The target is a response regulator from Dictyobacter.

Target sequence: MPHLELQKTEDTKHTQTTIVIVEDDNSIGLFLTLAFSEETPYRSILVPTAERALKVIESVKPDLFILDYQLPEMDGLQLCHELRMQQDFCETPIILMSANLPHGAFAHLKVTGVAKPFDLDELLDTVDRLLDQ

Starting binder sequence: QRKRNPQARLIFILKAAIKILEQKRAEGEYDDPEEVDEYIDNLKELLEYVKEDPELAEEFPDVLQSAILSALGQKGPKPSEAIREALDKARRR

A model of the two together, with the target as the first chain:
Amino acid sequence: MPHLELQKTEDTKHTQTTIVIVEDDNSIGLFLTLAFSEETPYRSILVPTAERALKVIESVKPDLFILDYQLPEMDGLQLCHELRMQQDFCETPIILMSANLPHGAFAHLKVTGVAKPFDLDELLDTVDRLLDQ
Amino acid sequence: QRKRNPQARLIFILKAAIKILEQKRAEGEYDDPEEVDEYIDNLKELLEYVKEDPELAEEFPDVLQSAILSALGQKGPKPSEAIREALDKARRR
């Protein structure tokens, strides 16, 4: 006998779409935060390391991740693997940003690659597409 | 979905870059603040030209956007050929 309705919560419809940005370079991170604030209805959270990102997702459920590949300690690809091991994030869109993206390695992880330096319109269009906007 | 206006996009990029560079400059993050001040001044000058001439932004290729974004990712932005060429072109109009 079912006694509980756990299929879906109305909170997800009322919560602003949240993007977590993992970028240790404060200048690029601030630029992205400003771009999302000025050009989109999305909320962004900027963290400087993969370890801080893993801490943030304990209390926030992001709808999309933007990860720099080159991060101190745990790099962006390692963080992607960690996120994919979690039930809540195994299908969450991930954009991986790098100057030197290996093409084949990312297809199996459901990761979208963006080259650095990036084109802002291309990035924003990619985010919109991955969020099905 | 998003309107793609070269002038509006370049104005945004220039304003954002100036804001970020000025913030980090004020926080003492640069070894050579006079080089950063010169770079900021160049961006401010270019911004004013782009604001007054919509067609000017259409003549600047993706390389200018890339140069500005690359400079943001550097520890000490330096004048680039792309910025100098854009200023020279704008001044001649």

Every structure here is a model, and every binding outcome is a prediction drawn from it rather than a measurement.

Does F12L/K24R improve, impair or maintain binding?

Result: It likely impairs binding severely. In the starting binder's first helix, Phe12 rests against the target's Phe31, Leu34, Ala35, Glu38 and Leu120, while Lys24 hydrogen-bonds to target Ser27. The variant cannot be placed on the target with confidence. Leucine may underfill that broad patch, but either change could be responsible.

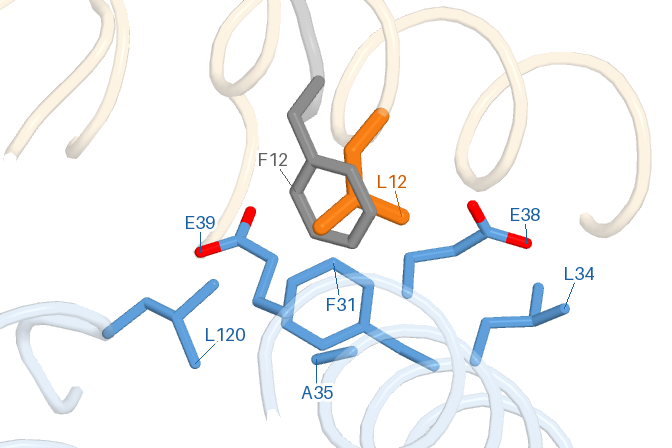
F12L near target Phe31, Leu34, Ala35, Glu38 and Leu120, with the old side chain gray, the new one orange and target residues blue. Dashes in these pictures mark polar contacts in a single prediction; the text counts only contacts that most of the models share.

Is Q23K likely to make the binder stickier?

Result: No, likely less sticky. Gln23, in the first helix, only grazes target Leu30, and lysine finds no lasting partner. In the third helix, binder Gln65 and Ser66 lose their packing against target Asp119 and Pro117, so the cost may be indirect.

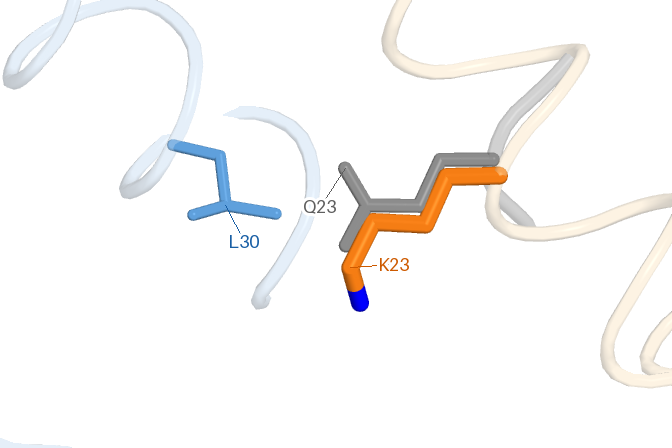
Q23K beside target Leu30.

Does the L72K variant bind more poorly than the running best?

Result: Yes, it is predicted to bind far more poorly. Leu72, in the third helix, lies against target Phe31, and its backbone hydrogen-bonds to target Ser27. With lysine, no reliable binding arrangement emerges. A charged side chain is probably a poor replacement at this greasy contact.

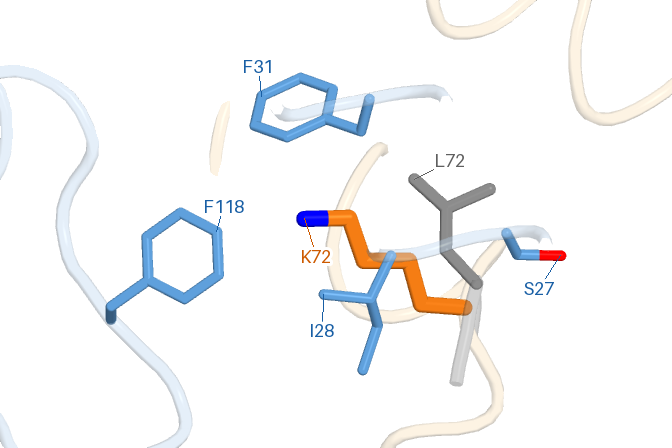
L72K with target Ser27, Ile28, Phe31 and Phe118.

How does Q1S/I20V affect recognition of the target?

Result: Predicted recognition improves, and this variant becomes the running best. Ser1 brushes target Asp125, where Gln1 had no stable contact. In the first helix, Val20 covers target Ser27, Leu30 and Phe31, just as isoleucine did.

Nearby, binder Lys19 now meets target Leu34, and Lys24 gains a salt bridge to target Asp25 and packs against Ser27. Binder Phe12 and Ser66 let go of target Phe31 and Pro117, respectively. The smaller valine may let the helix settle differently, though neither change is tested alone.

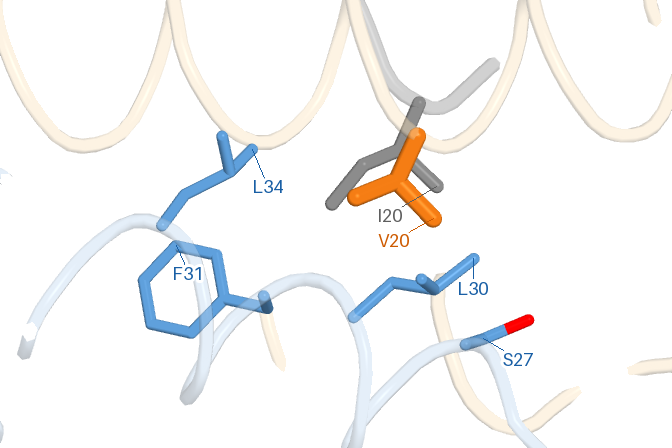
I20V against target Ser27, Leu30, Phe31 and Leu34.

Does R2H reduce the binder's affinity?

Result: No, predicted affinity stays about level, and Arg2 is kept. In the binder's opening loop, this arginine packs against target Leu124, hydrogen-bonds to the backbone of Glu39 and forms a salt bridge with Asp128. Histidine loses the Glu39 bond and swaps the bridge for a hydrogen bond. Added packing on Asp125 and Asp128 may compensate.

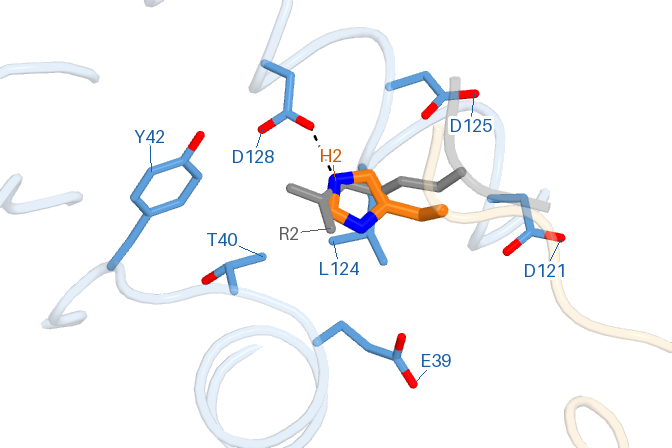
R2H among target Glu39, Leu124, Asp125 and Asp128.

Would passing over E29D mean missing a better binder?

Result: No, predicted binding declines. Binder position 29 lies in a loop, and neither acid holds a contact with the target. The salt bridge from binder Lys24 to target Asp25 disappears, perhaps because the shorter side chain alters the loop following the first helix.

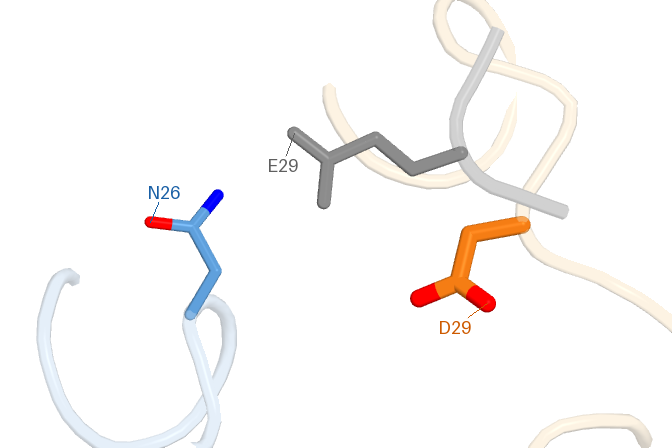
E29D near target Asn26.

Will L72R improve, impair or maintain binding?

Result: It likely impairs binding greatly. In the running best, Leu72 nestles against target Ile28 and Phe31. Arginine, like lysine, leaves the complex without a dependable model, which again suggests that a long, charged side chain does not suit this hydrophobic spot.

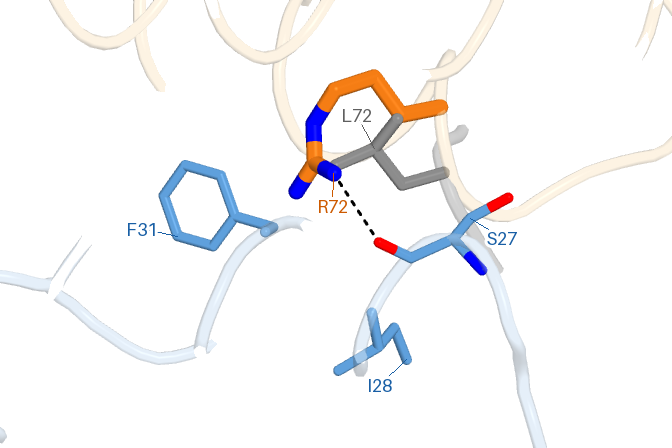
L72R with target Ser27, Ile28 and Phe31.

Is A16P likely to make the binder stickier?

Result: No, likely much less sticky. Ala16 faces target Phe31 from within the first helix. Proline touches both Phe31 and Leu34, but it cannot donate a backbone hydrogen bond and probably distorts the helix. Binder Phe12 shifts from target Glu38 toward Glu39 and Leu124, while binder Lys24 loses its bridge to Asp25 and Gln65 its hydrogen bond to Asp119.

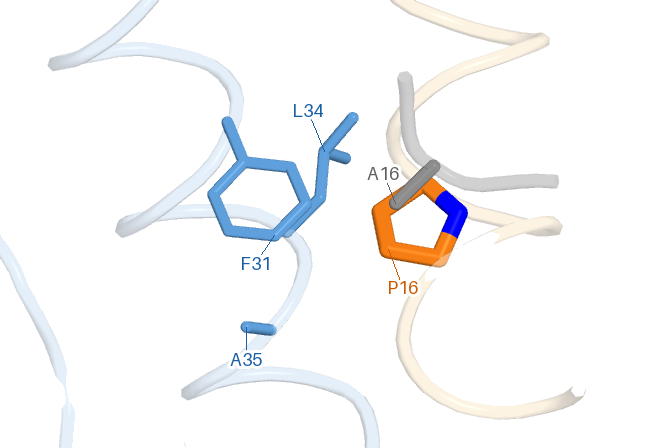
A16P facing target Phe31, Leu34 and Ala35.

Does the E29K variant bind more poorly than the running best?

Result: No, it is predicted to bind more strongly, and it joins Q1S/I20V in the running best. Lys29 has no steady contact with the target either, although binder Ser66 returns to target Pro117. Replacing a negative charge with a positive one may suit this acidic target. That remains an inference, and charge alone cannot explain why aspartate fares worse than glutamate here.

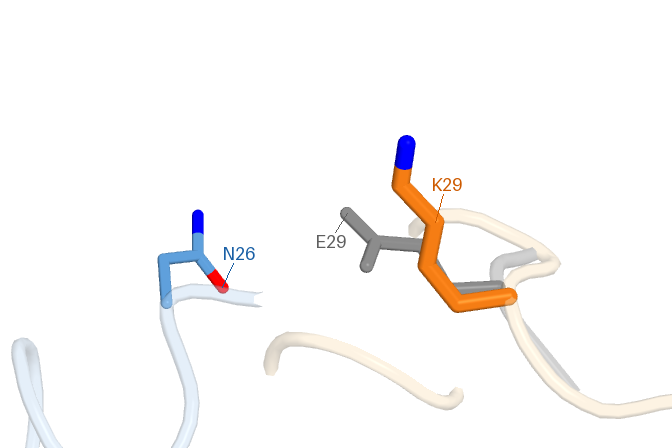
E29K near target Asn26.

What does A17V do to recognition of the target?

Result: Predicted recognition suffers. Ala17, in the first helix, only skims target Phe31, whereas valine packs against it. However, binder Ile13 loses its own contact with that ring, and Gln65 loses its hydrogen bond to target Asp119. The extra bulk seems to displace useful contacts.

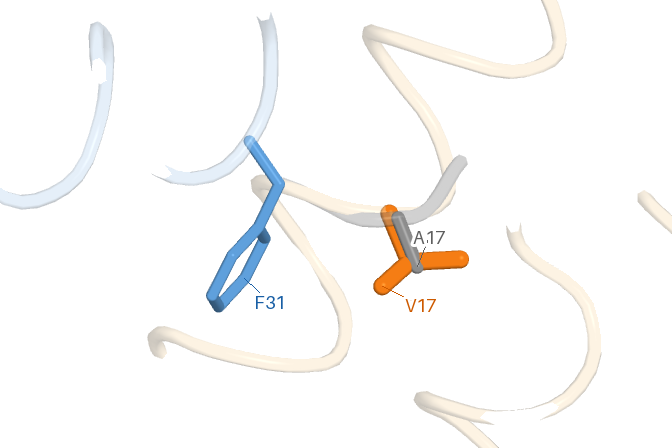
A17V beside target Phe31.

Does R2H/Q23K reduce the binder's affinity?

Result: Yes, predicted affinity falls sharply. His2 again gives up the Asp128 salt bridge and the bond to Glu39 on the target. Lys23 now packs against target Leu30, but binder Ser66 and Leu72 come away from Pro117 and Ile28. The earlier single changes make Q23K the likelier culprit, though they were made on other backgrounds and the pair may act together.

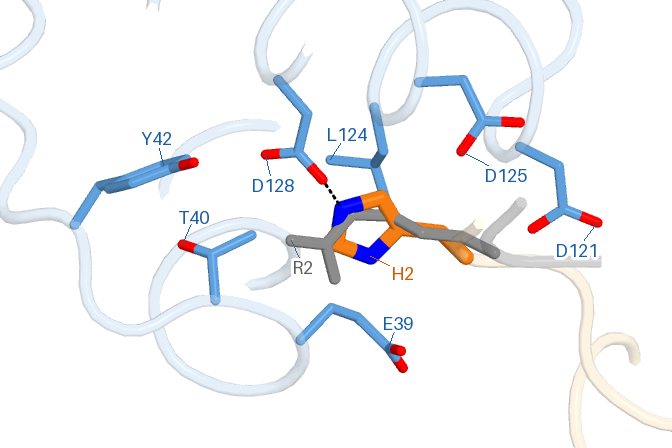
R2H, from the paired variant, among target Glu39, Leu124, Asp125 and Asp128.

Would skipping R4K mean missing a better binder?

Result: No, it is expected to bind about the same, so Arg4 stays. In the opening loop, arginine forms a salt bridge with target Glu39 and a backbone hydrogen bond with Asp121. Lysine keeps only the bridge, while binder Phe12 picks up target Phe31 and Leu34. Either positive side chain appears adequate.

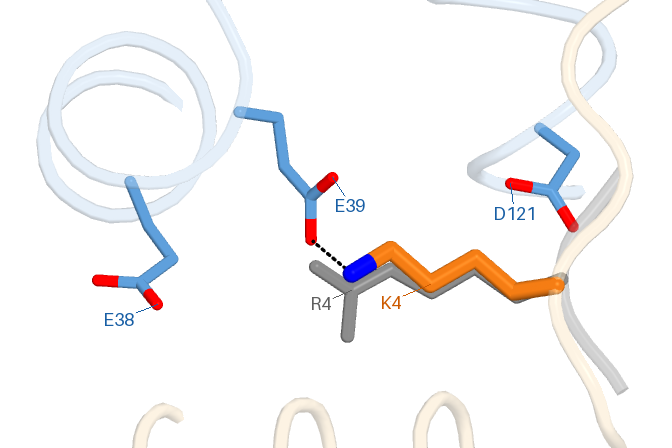
R4K near target Glu38, Glu39 and Asp121.

Does E27A improve, impair or maintain binding?

Result: It likely maintains binding, and is not carried forward. Neither glutamate nor alanine at this first-helix position engages the target. Evidently, removing a negative charge from the binder does not always help.

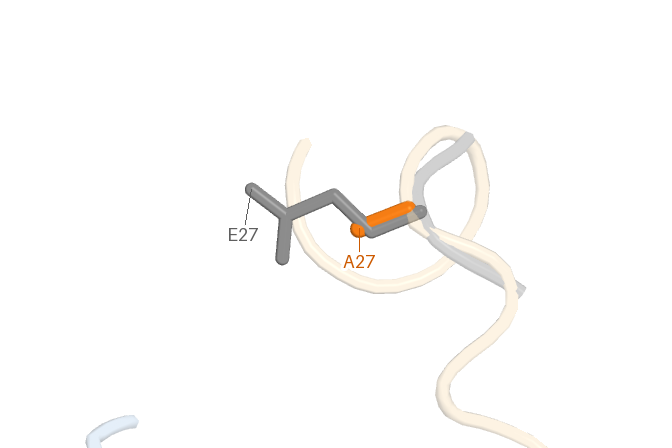
E27A, with no target residue close enough to be drawn.

Is L72M likely to make the binder stickier?

Result: No, likely far less sticky. Methionine preserves the backbone hydrogen bond to target Ser27 and the contact with Phe31, but loses Ile28. Binder Phe12 gains Phe31 and Leu34 without rescuing the variant. Since methionine is also hydrophobic, leucine's branched shape probably matters as well as its lack of charge.

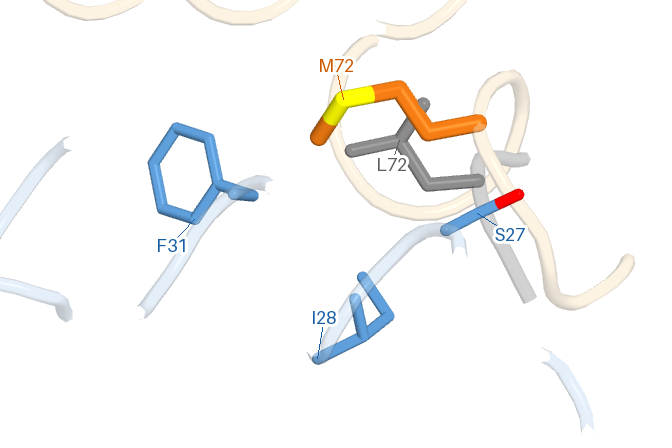
L72M with target Ser27, Ile28 and Phe31.

Does the R4Q/L69W variant bind more poorly than the running best?

Result: Yes, it is predicted to bind much more poorly. Gln4 loses the salt bridge to target Glu39 and only brushes Asp121. In the third helix, Leu69 sits against target Phe31 and Phe118, and tryptophan extends that contact to Ile28.

Binder Gln74 reaches target Asp25, but Lys24 loses its bridge there, and binder Ala16 and Ser66 leave target Leu34 and Pro117. The lost charge, the bulky ring or both could be to blame.

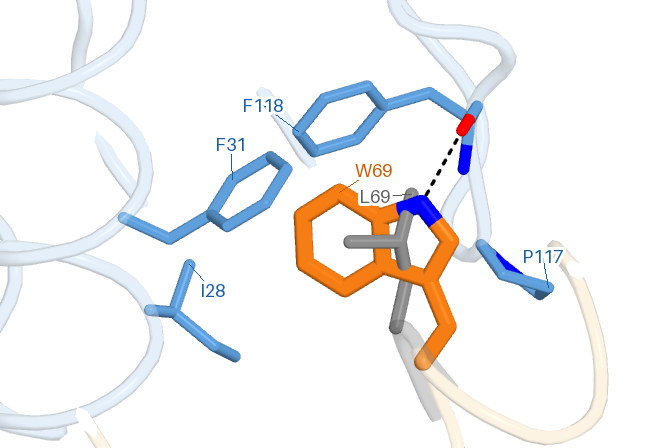
L69W against target Ile28, Phe31, Pro117 and Phe118.

How does F12M affect recognition of the target?

Result: Predicted recognition suffers. Methionine keeps phenylalanine's contacts with target Ala35 and Glu38 but trades Leu120 for Glu39, leaving binder Ile13 to meet Leu120. In the third helix, Gln65 and Leu72 lose hydrogen bonds to target Asp119 and Ser27, and Ser66 leaves Pro117. The rigid aromatic ring may help seat both helices.

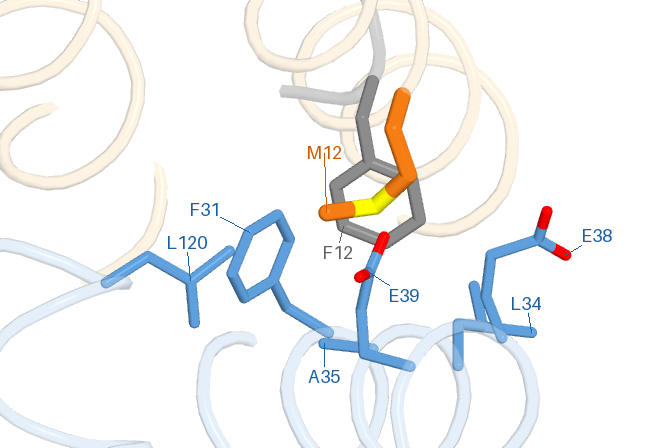
F12M among target Phe31, Ala35, Glu38, Glu39 and Leu120.

The best design overall is Q1S/I20V/E29K, with a confidently modelled interface and far better predicted binding than the start.

Final sequence: SRKRNPQARLIFILKAAIKVLEQKRAEGKYDDPEEVDEYIDNLKELLEYVKEDPELAEEFPDVLQSAILSALGQKGPKPSEAIREALDKARRR

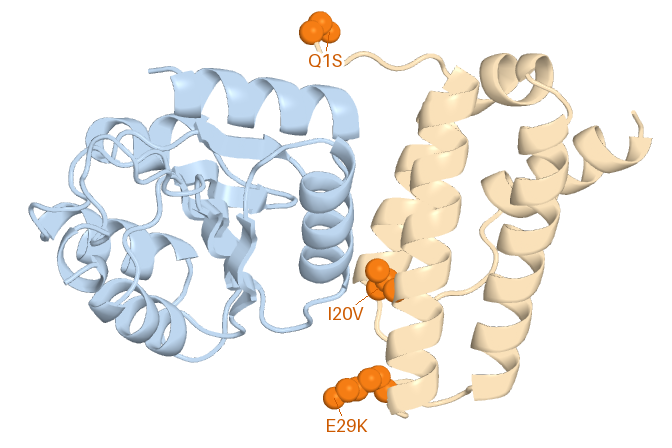
The final complex, with the target pale blue, the binder pale orange and side chains that differ from the start as orange spheres.

For this target, the predictions favor a closely fitted hydrophobic surface around its Phe31, supplied by binder Ile13, Ala16, Val20, Leu69 and Leu72. Position 72 is especially demanding, with leucine far ahead of every replacement tried. Position 12 does best with phenylalanine, lying against target Ala35, Glu38 and Leu120, and positions 16 and 17 with alanine.

Around that core, the models pair positive binder side chains with target acids: Arg2 with Asp128, Arg4 with Glu39, Arg9 with Asp119 and Asp121, and Lys24 with Asp25. Binder Gln65 adds hydrogen bonds to Asp119 and the Leu120 backbone, and Ser66 rests on Pro117. Histidine at 2 or lysine at 4 is tolerated as a single change, and lysine is favored at 29 despite making no steady contact.

The predictions argue against charged side chains or methionine at 72, methionine at 12, proline at 16, valine at 17, lysine at 23 and aspartate at 29. They also caution against chasing an extra contact that unseats others across the interface.